# Designing a minibinder for Clostridium FliT

How can a small protein cover greasy side chains that lie among charged ones? This helical site on the flagellar protein FliT from Clostridium mixes aromatic and aliphatic residues with lysines and glutamates, so a binder must bury nonpolar surface while leaving each charge near water or a partner.

Target sequence: MSFWKEAIKLENLFLEYLEKDMFEEFNKHIKEREEFYNRHASEDSSEVAKFLNSNEYKEINKKVNDLYELKKDAIKKEIKELALSHKAAQEYRNNSFNGISYFSKKV

Starting binder: MSLLFRDNLSFGEIFFILNAVFDDLDDDDDDFDEEEIEFLFELIEALLEQAKELLKKESDEDDEEIFEMIEKLYKKLEKKAQ

Predicted complex (target, then binder):
Amino acid sequence: MSFWKEAIKLENLFLEYLEKDMFEEFNKHIKEREEFYNRHASEDSSEVAKFLNSNEYKEINKKVNDLYELKKDAIKKEIKELALSHKAAQEYRNNSFNGISYFSKKV
Amino acid sequence: MSLLFRDNLSFGEIFFILNAVFDDLDDDDDDFDEEEIEFLFELIEALLEQAKELLKKESDEDDEEIFEMIEKLYKKLEKKAQ
Repeated sequence: MSFWKEAIKLENLFLEYLEKDMFEEFNKHIKEREEFYNRHASEDSSEVAKFLNSNEYKEINKKVNDLYELKKDAIKKEIKELALSHKAAQEYRNNSFNGISYFSKKV
Repeated sequence: MSLLFRDNLSFGEIFFILNAVFDDLDDDDDDFDEEEIEFLFELIEALLEQAKELLKKESDEDDEEIFEMIEKLYKKLEKKAQ
């Protein structure tokens, strides 16, 4: 009876967590989602299967996946920016670090 | 302020960073050049140290999944560095 409503609420929480950059809550919610569907599937696996194939679920899931990919792309851009900044700092330190220093190689 | 340089990351934040890196390395068309891959080795080592510290503080969480993901990333990075 309330399975569909609870499932919709549960899936929409992922969107809220992603929109607010709440990645710890997002990650914990993955486990809660798995437990939710496993519990209900042990009682009525066909009802869970019907929901997971429904347009209602697929629309929410697409939004979650799209937003998650956007957040991952933002992190990848930050990694590239930090790699450039780190490279500059590391080149300063590499005159005496990382085994390529001309002092270290004379052994 | 960047998540990538904070030393107070949670497990969920570490997972998110690892997933972003892992999916890109697993795809045919990665966006990281050789110098960026060298930085990724250092980043992953820093994330591993944070995950180890979190296990000590959060104690009894049997979350080996982070360490398995880090190990897989190391292997993928080694292939790309060759």

All structures and binding effects described here are computed, and none has been measured.

At the start, the binder's N-terminal loop and helices 1 and 2 cover target Phe23, Ile75, Ile79 and Leu82, while its acidic residues meet nearby lysines. Mutations are always in the binder, and each candidate is built from and compared with the best design so far.

## Around target Ile79

What does L43I do in helix 2?

Prediction: The candidate is predicted to bind worse. Binder Leu43 rests against target Ile79, whereas the mutant cannot be placed reliably. Branching closer to the backbone may spoil the fit.

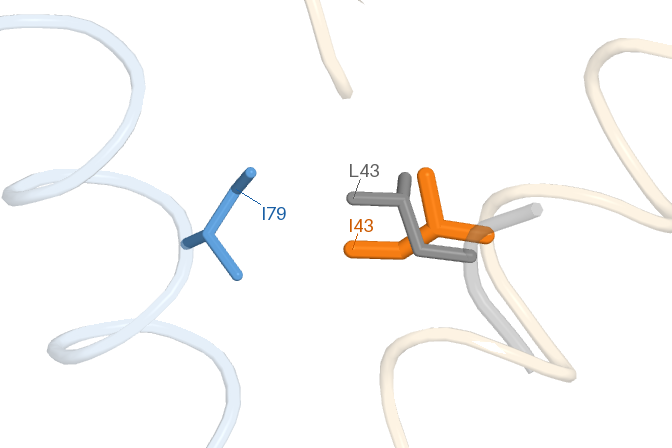
L43I beside target Ile79, with the old side chain gray, the new one orange and target residues blue. Dashes in these pictures mark polar contacts in a single prediction; a bond that most other predictions lack is treated as absent in the text.

How does F32M, in the loop before helix 2, fare?

Prediction: It is predicted to bind better, and F32M is carried forward. Binder Phe32 lies against target Lys76, Ile79 and Lys80, but Met32 makes no lasting contact. The binder shifts, and helix 2 gives up some contacts while reaching target Ala89, Tyr92 and Arg93. The benefit may come from this repositioning.

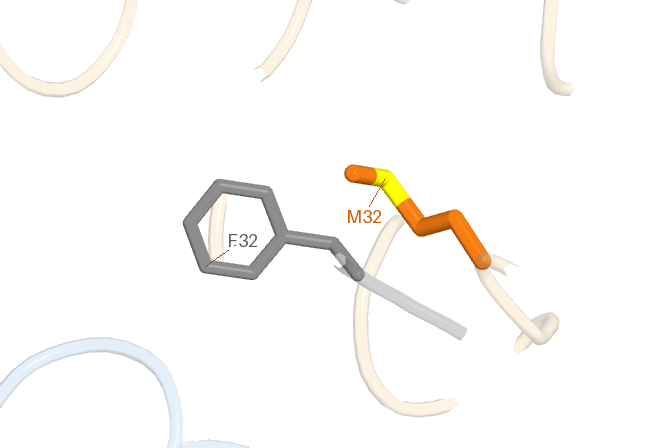
F32M, with the old binder laid onto the new pose and no target residue close enough to draw.

## The N-terminal loop and the helix faces

What follows from S2I and L4Y in the N-terminal loop?

Prediction: Binding is predicted to be far worse. Binder Ser2 hydrogen-bonds to target Glu78, and binder Leu4 nestles against target Glu78, Ile79 and Leu82. The mutant has no dependable pose. Isoleucine lacks serine's hydroxyl and tyrosine needs more room than leucine, so either could be responsible.

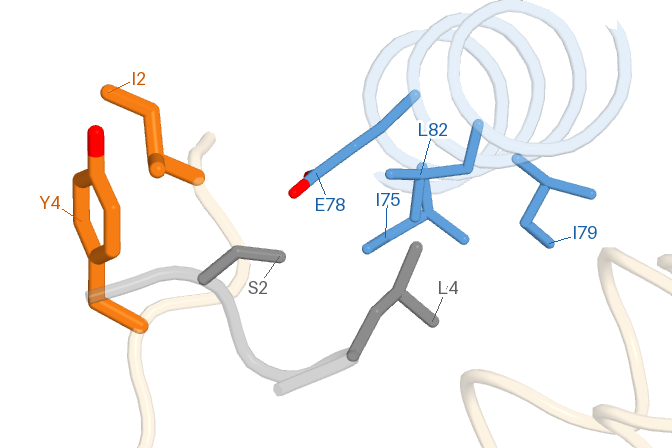
S2I and L4Y laid onto the earlier pose, near target Ile75, Glu78, Ile79 and Leu82.

What about A20W in helix 1 with D62Q in helix 3?

Prediction: This pair is predicted to bind far worse. Binder Ala20 touches target Ile75, and binder Asp62 forms a salt bridge with target Lys31. No convincing complex emerges afterward, perhaps because tryptophan crowds the interface, glutamine removes a charge, or both.

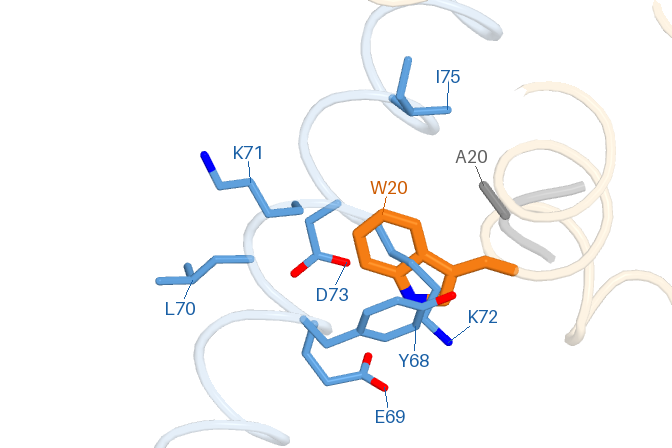
A20W laid onto the earlier pose, near target Tyr68, Lys71, Lys72 and Ile75.

How does L43Y combine with D62E?

Prediction: The combination is predicted to bind far worse. Binder Leu43 now contacts target Ile79 and Tyr92, while binder Asp62 pairs with target Lys31. The mutant's placement is uncertain. Since glutamate preserves the charge and L43I also fares poorly, tyrosine is the likelier cause, though its effect is not isolated.

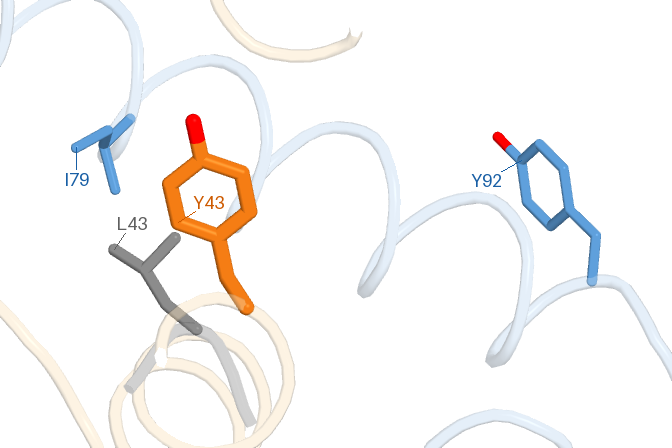
L43Y beside target Ile79 and Tyr92.

What does A20R do alone?

Prediction: Far worse binding is predicted. The small methyl group against target Ile75 becomes a long, positive side chain near target lysines, and no reliable pose results. Together with the tryptophan candidate, this suggests limited room, possibly compounded here by repulsion.

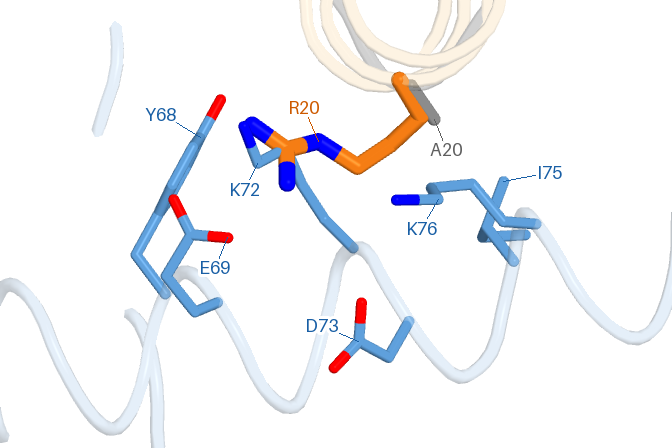
A20R laid onto the earlier pose, near target Lys72, Asp73, Ile75 and Lys76.

How does the start of helix 1 respond to G12R?

Prediction: The mutant is predicted to bind far worse. Binder Gly12 hydrogen-bonds through its backbone to target Glu24, while the arginine version finds no well-defined position. A large side chain may obstruct that close approach.

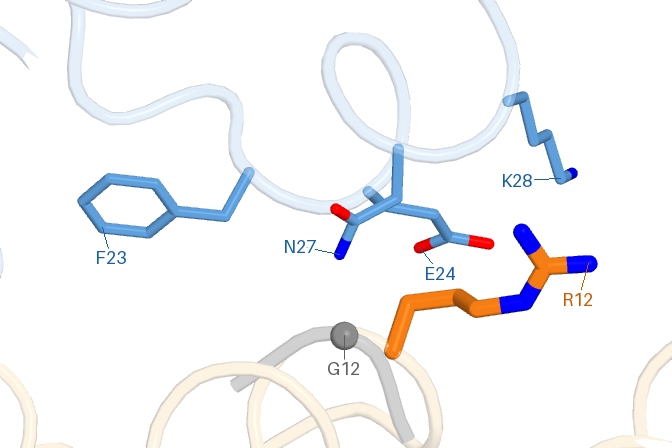
G12R near target Phe23, Glu24, Asn27 and Lys28.

What happens with F15R in helix 1 and F39Y in helix 2?

Prediction: This candidate is predicted to bind far better, and both mutations are kept. Binder Phe15 only grazes target Asn27, whereas Arg15 hydrogen-bonds to it. Binder Tyr39 retains the ring's contacts with target Ile79, Leu82 and Ala83, exchanging target Ala89 and Tyr92 for His86. As the pose shifts, binder Glu35 gains a salt bridge to target Lys87. Both mutations add polar groups near polar partners, a plausible benefit, but neither can be credited separately.

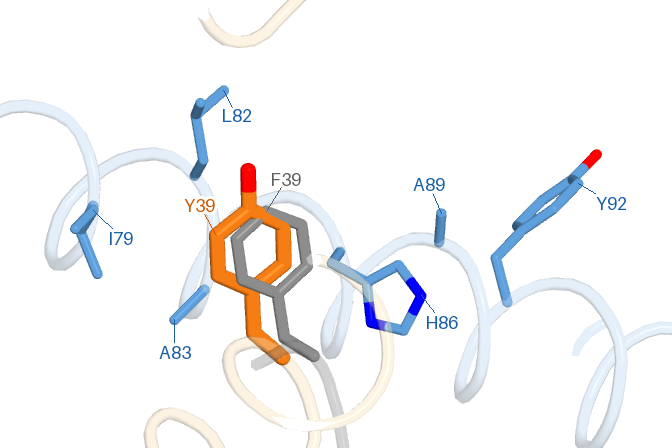
F39Y among target Ile79, Leu82, Ala83, His86, Ala89 and Tyr92.

What does the charge reversal E13K do in helix 1?

Prediction: It is predicted to bind far worse. Binder Glu13 only brushes target Phe23 and Glu24. Lys13 lies against target Phe23 and Ile75 and forms a salt bridge with target Glu78, but the binder adopts a different pose. These attractive local contacts may come at the expense of the overall fit.

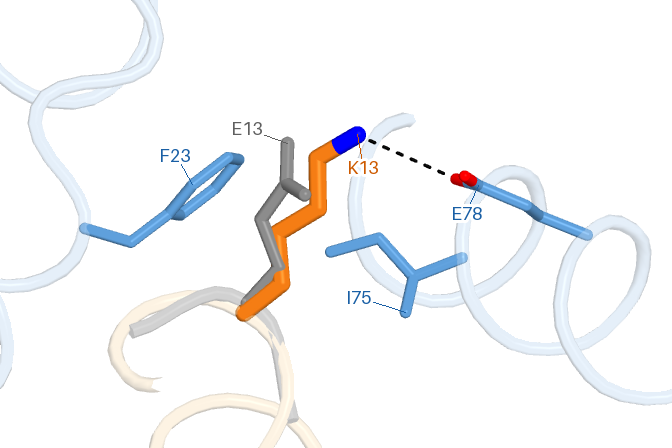
E13K near target Phe23, Ile75 and Glu78, with the old binder laid onto the new pose.

## Along helix 2

How does Y39M compare?

Prediction: Predicted binding is far worse. Like tyrosine, methionine touches target Ile79, Leu82 and Ala83, but it trades target His86 for Phe103. The salt bridge from binder Glu35 to target Lys87 disappears, while binder Asp28 pairs with target Lys80. A rigid ring may seat this helix better than a flexible chain.

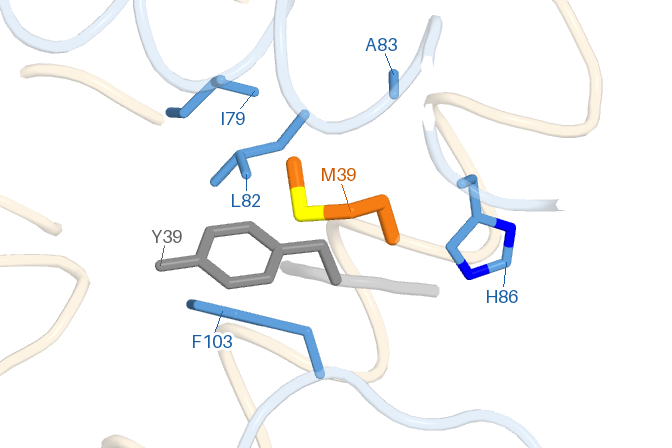
Y39M among target Ile79, Leu82, Ala83, His86 and Phe103.

What is the effect of E53A?

Prediction: The candidate is predicted to bind about as well, and it is not kept. Neither side chain makes a steady contact with the target, which probably explains the indifference.

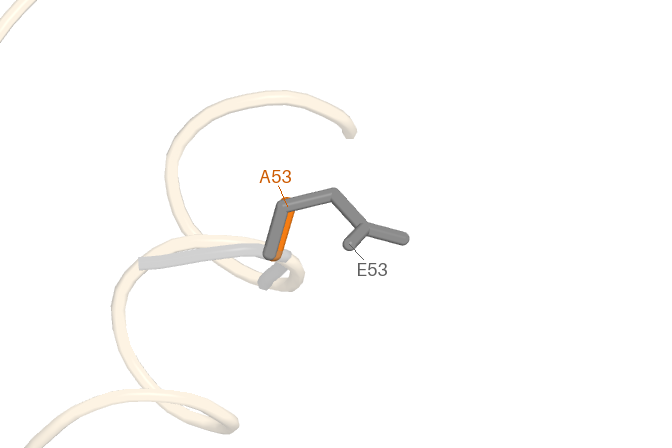
E53A, with no target residue close enough to draw.

What comes of shortening an acid with E35D?

Prediction: Predicted binding is essentially unchanged, so binder Glu35 stays. Both acids touch target Lys87 and form a salt bridge with it, suggesting that the flexible lysine accommodates either length.

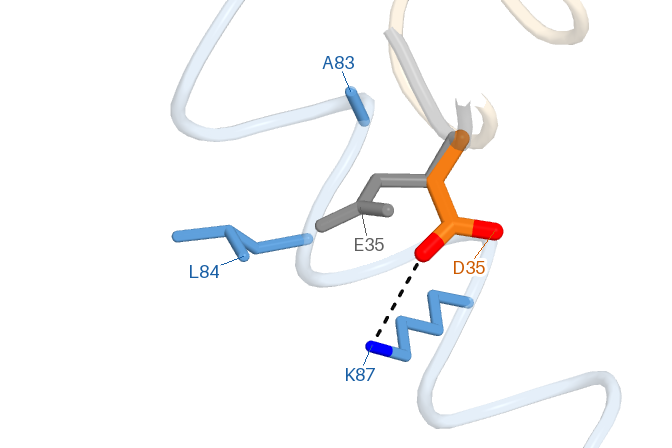
E35D near target Ala83, Leu84 and Lys87.

## Helix 1 and its neighbors

How does F16V fare in the middle of helix 1?

Prediction: It is predicted to bind about equally well and is not adopted. Binder Phe16 contacts target Phe23, Tyr68, Lys71, Lys72 and Ile75. Valine loses the lysines but keeps the others, so the hydrophobic contacts seem to matter more than the ring itself.

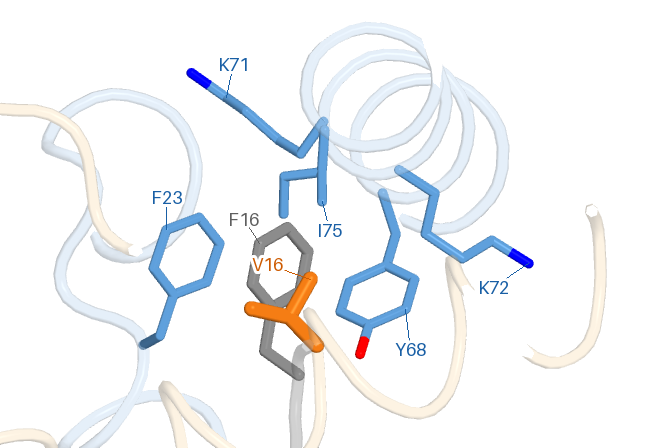
F16V among target Phe23, Tyr68, Lys71, Lys72 and Ile75.

What does G12F do?

Prediction: The mutant is predicted to bind far worse. In place of glycine's backbone bond to target Glu24, the ring meets target Phe23, Phe26 and Asn27. Hydrogen bonds from binder Arg15 to target Asn27 and from binder Asn19 to target Tyr68 also vanish. As with arginine, bulk here probably prevents a close fit.

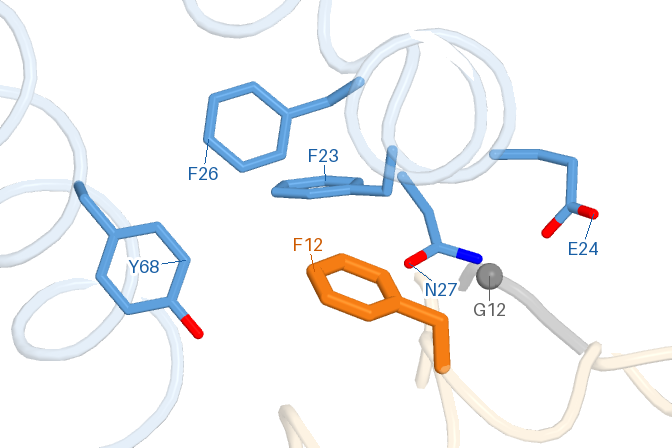
G12F near target Phe23, Glu24, Phe26, Asn27 and Tyr68.

What results from N19S in helix 1 with L40I in helix 2?

Prediction: Worse binding is predicted. Binder Asn19 hydrogen-bonds to target Tyr68, but the shorter serine only skims target Tyr68 and Lys72. Binder position 40 touches target Ile79 either way. The lost bond is the more evident explanation, although L40I may contribute.

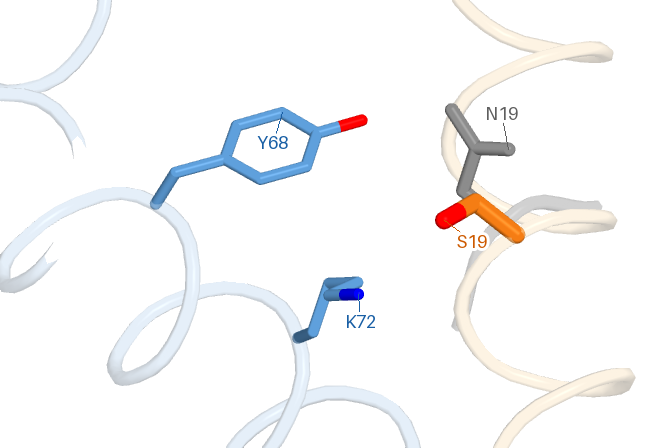
N19S beside target Tyr68 and Lys72.

How do L4Y and E35V act together?

Prediction: The pair is predicted to bind far worse. Binder Tyr4 keeps leucine's contact with target Glu78 but loses target Ile79 and Leu82, and neighboring loop contacts fall away. Binder Val35 still touches target Lys87 but cannot form the salt bridge. Both candidates containing L4Y fare badly, which casts suspicion on it without isolating it.

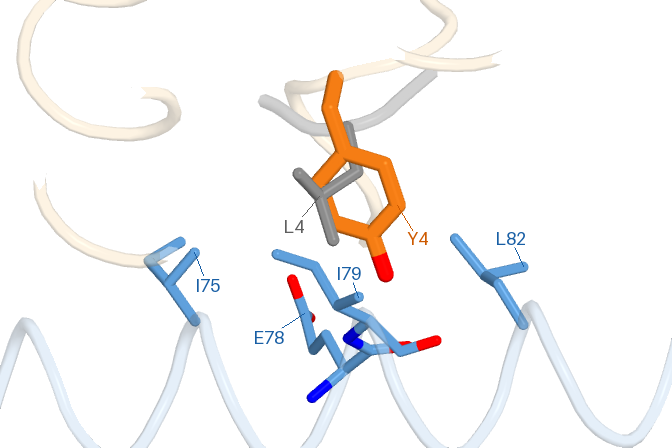
L4Y near target Ile75, Glu78, Ile79 and Leu82.

What about L4A with F16N?

Prediction: This candidate is predicted to bind far worse. Binder Leu4 covers target Ile79 and Leu82, and binder Phe16 covers target Phe23, Tyr68 and Ile75. The mutant yields no trustworthy pose. Shrinking one side chain and making the other polar probably sacrifices hydrophobic burial, in unknown proportions.

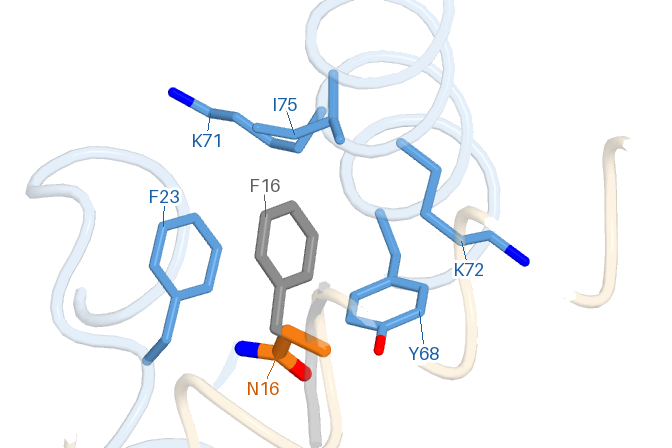
F16N laid onto the earlier pose, among target Phe23, Tyr68, Lys71, Lys72 and Ile75.

What happens when S10F, just before helix 1, joins R15Q?

Prediction: Binding is predicted to become far worse. Binder Ser10 hydrogen-bonds to target Glu24, whereas Phe10 has no persistent partner. Binder Gln15 preserves arginine's hydrogen bond to target Asn27, but in a different overall pose. Losing the small polar residue or the positive charge could drive that rearrangement.

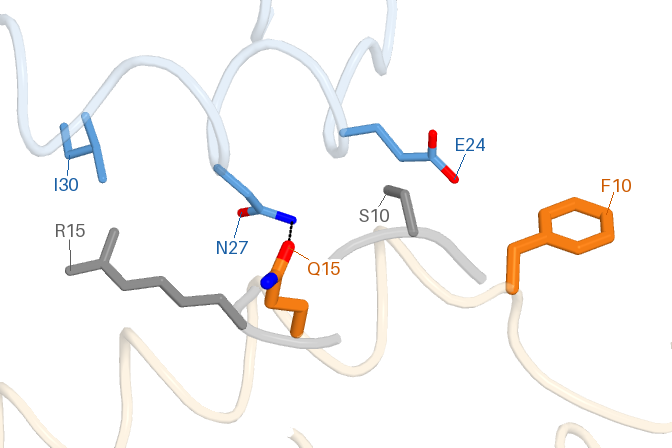
S10F and R15Q near target Glu24, Asn27 and Ile30.

How does F16I fare?

Prediction: It is predicted to bind better, and the mutation is kept. Isoleucine reaches the same target residues as phenylalanine, including Lys71 and Lys72, which valine misses. Binder Glu13 also settles against target Phe23, and binder Asn19 against target Lys72. However, binder Glu35 loses its salt bridge and binder Tyr39 leaves target Ile79. Helix 1 may fit more snugly, though these mixed changes do not fully explain the gain.

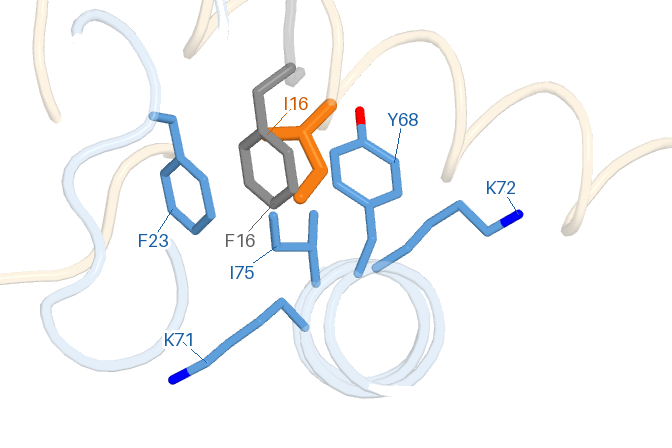
F16I among target Phe23, Tyr68, Lys71, Lys72 and Ile75.

## The whole interface

The best design overall carries F15R, F16I, F32M and F39Y. It is predicted to bind far better than the start, with a confidently modelled interface.

Final binder: MSLLFRDNLSFGEIRIILNAVFDDLDDDDDDMDEEEIEYLFELIEALLEQAKELLKKESDEDDEEIFEMIEKLYKKLEKKAQ

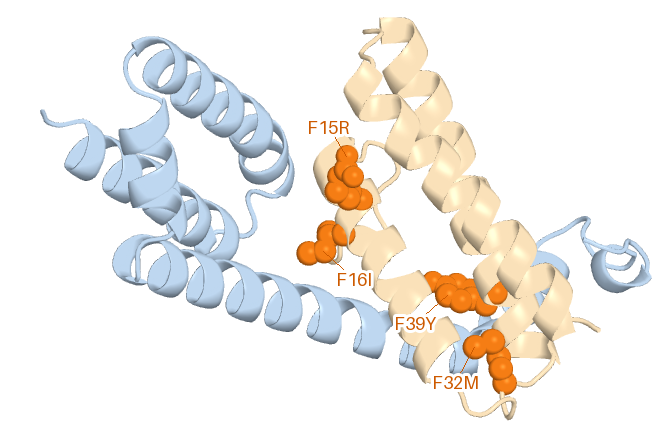
The final complex, with the target pale blue, the binder pale orange and side chains that differ from the start as orange spheres.

The predictions favor hydrophobic side chains of well-matched shape: binder Leu4 and Leu43 around target Ile79, and binder Ile16 against target Phe23, Tyr68 and Ile75. At binder position 39, beside target Leu82 and His86, they prefer tyrosine to methionine. At position 32 they prefer methionine to phenylalanine, even without a direct contact.

Around this core, the favored design has hydrogen bonds from binder Arg15 to target Asn27 and from binder Asn19 to target Tyr68, with acids facing the target's lysines. Either acid serves at binder position 35. The predictions also favor keeping binder Gly12 and Ala20 small, avoiding lysine at position 13 and, less certainly, avoiding bulky replacements in the N-terminal loop.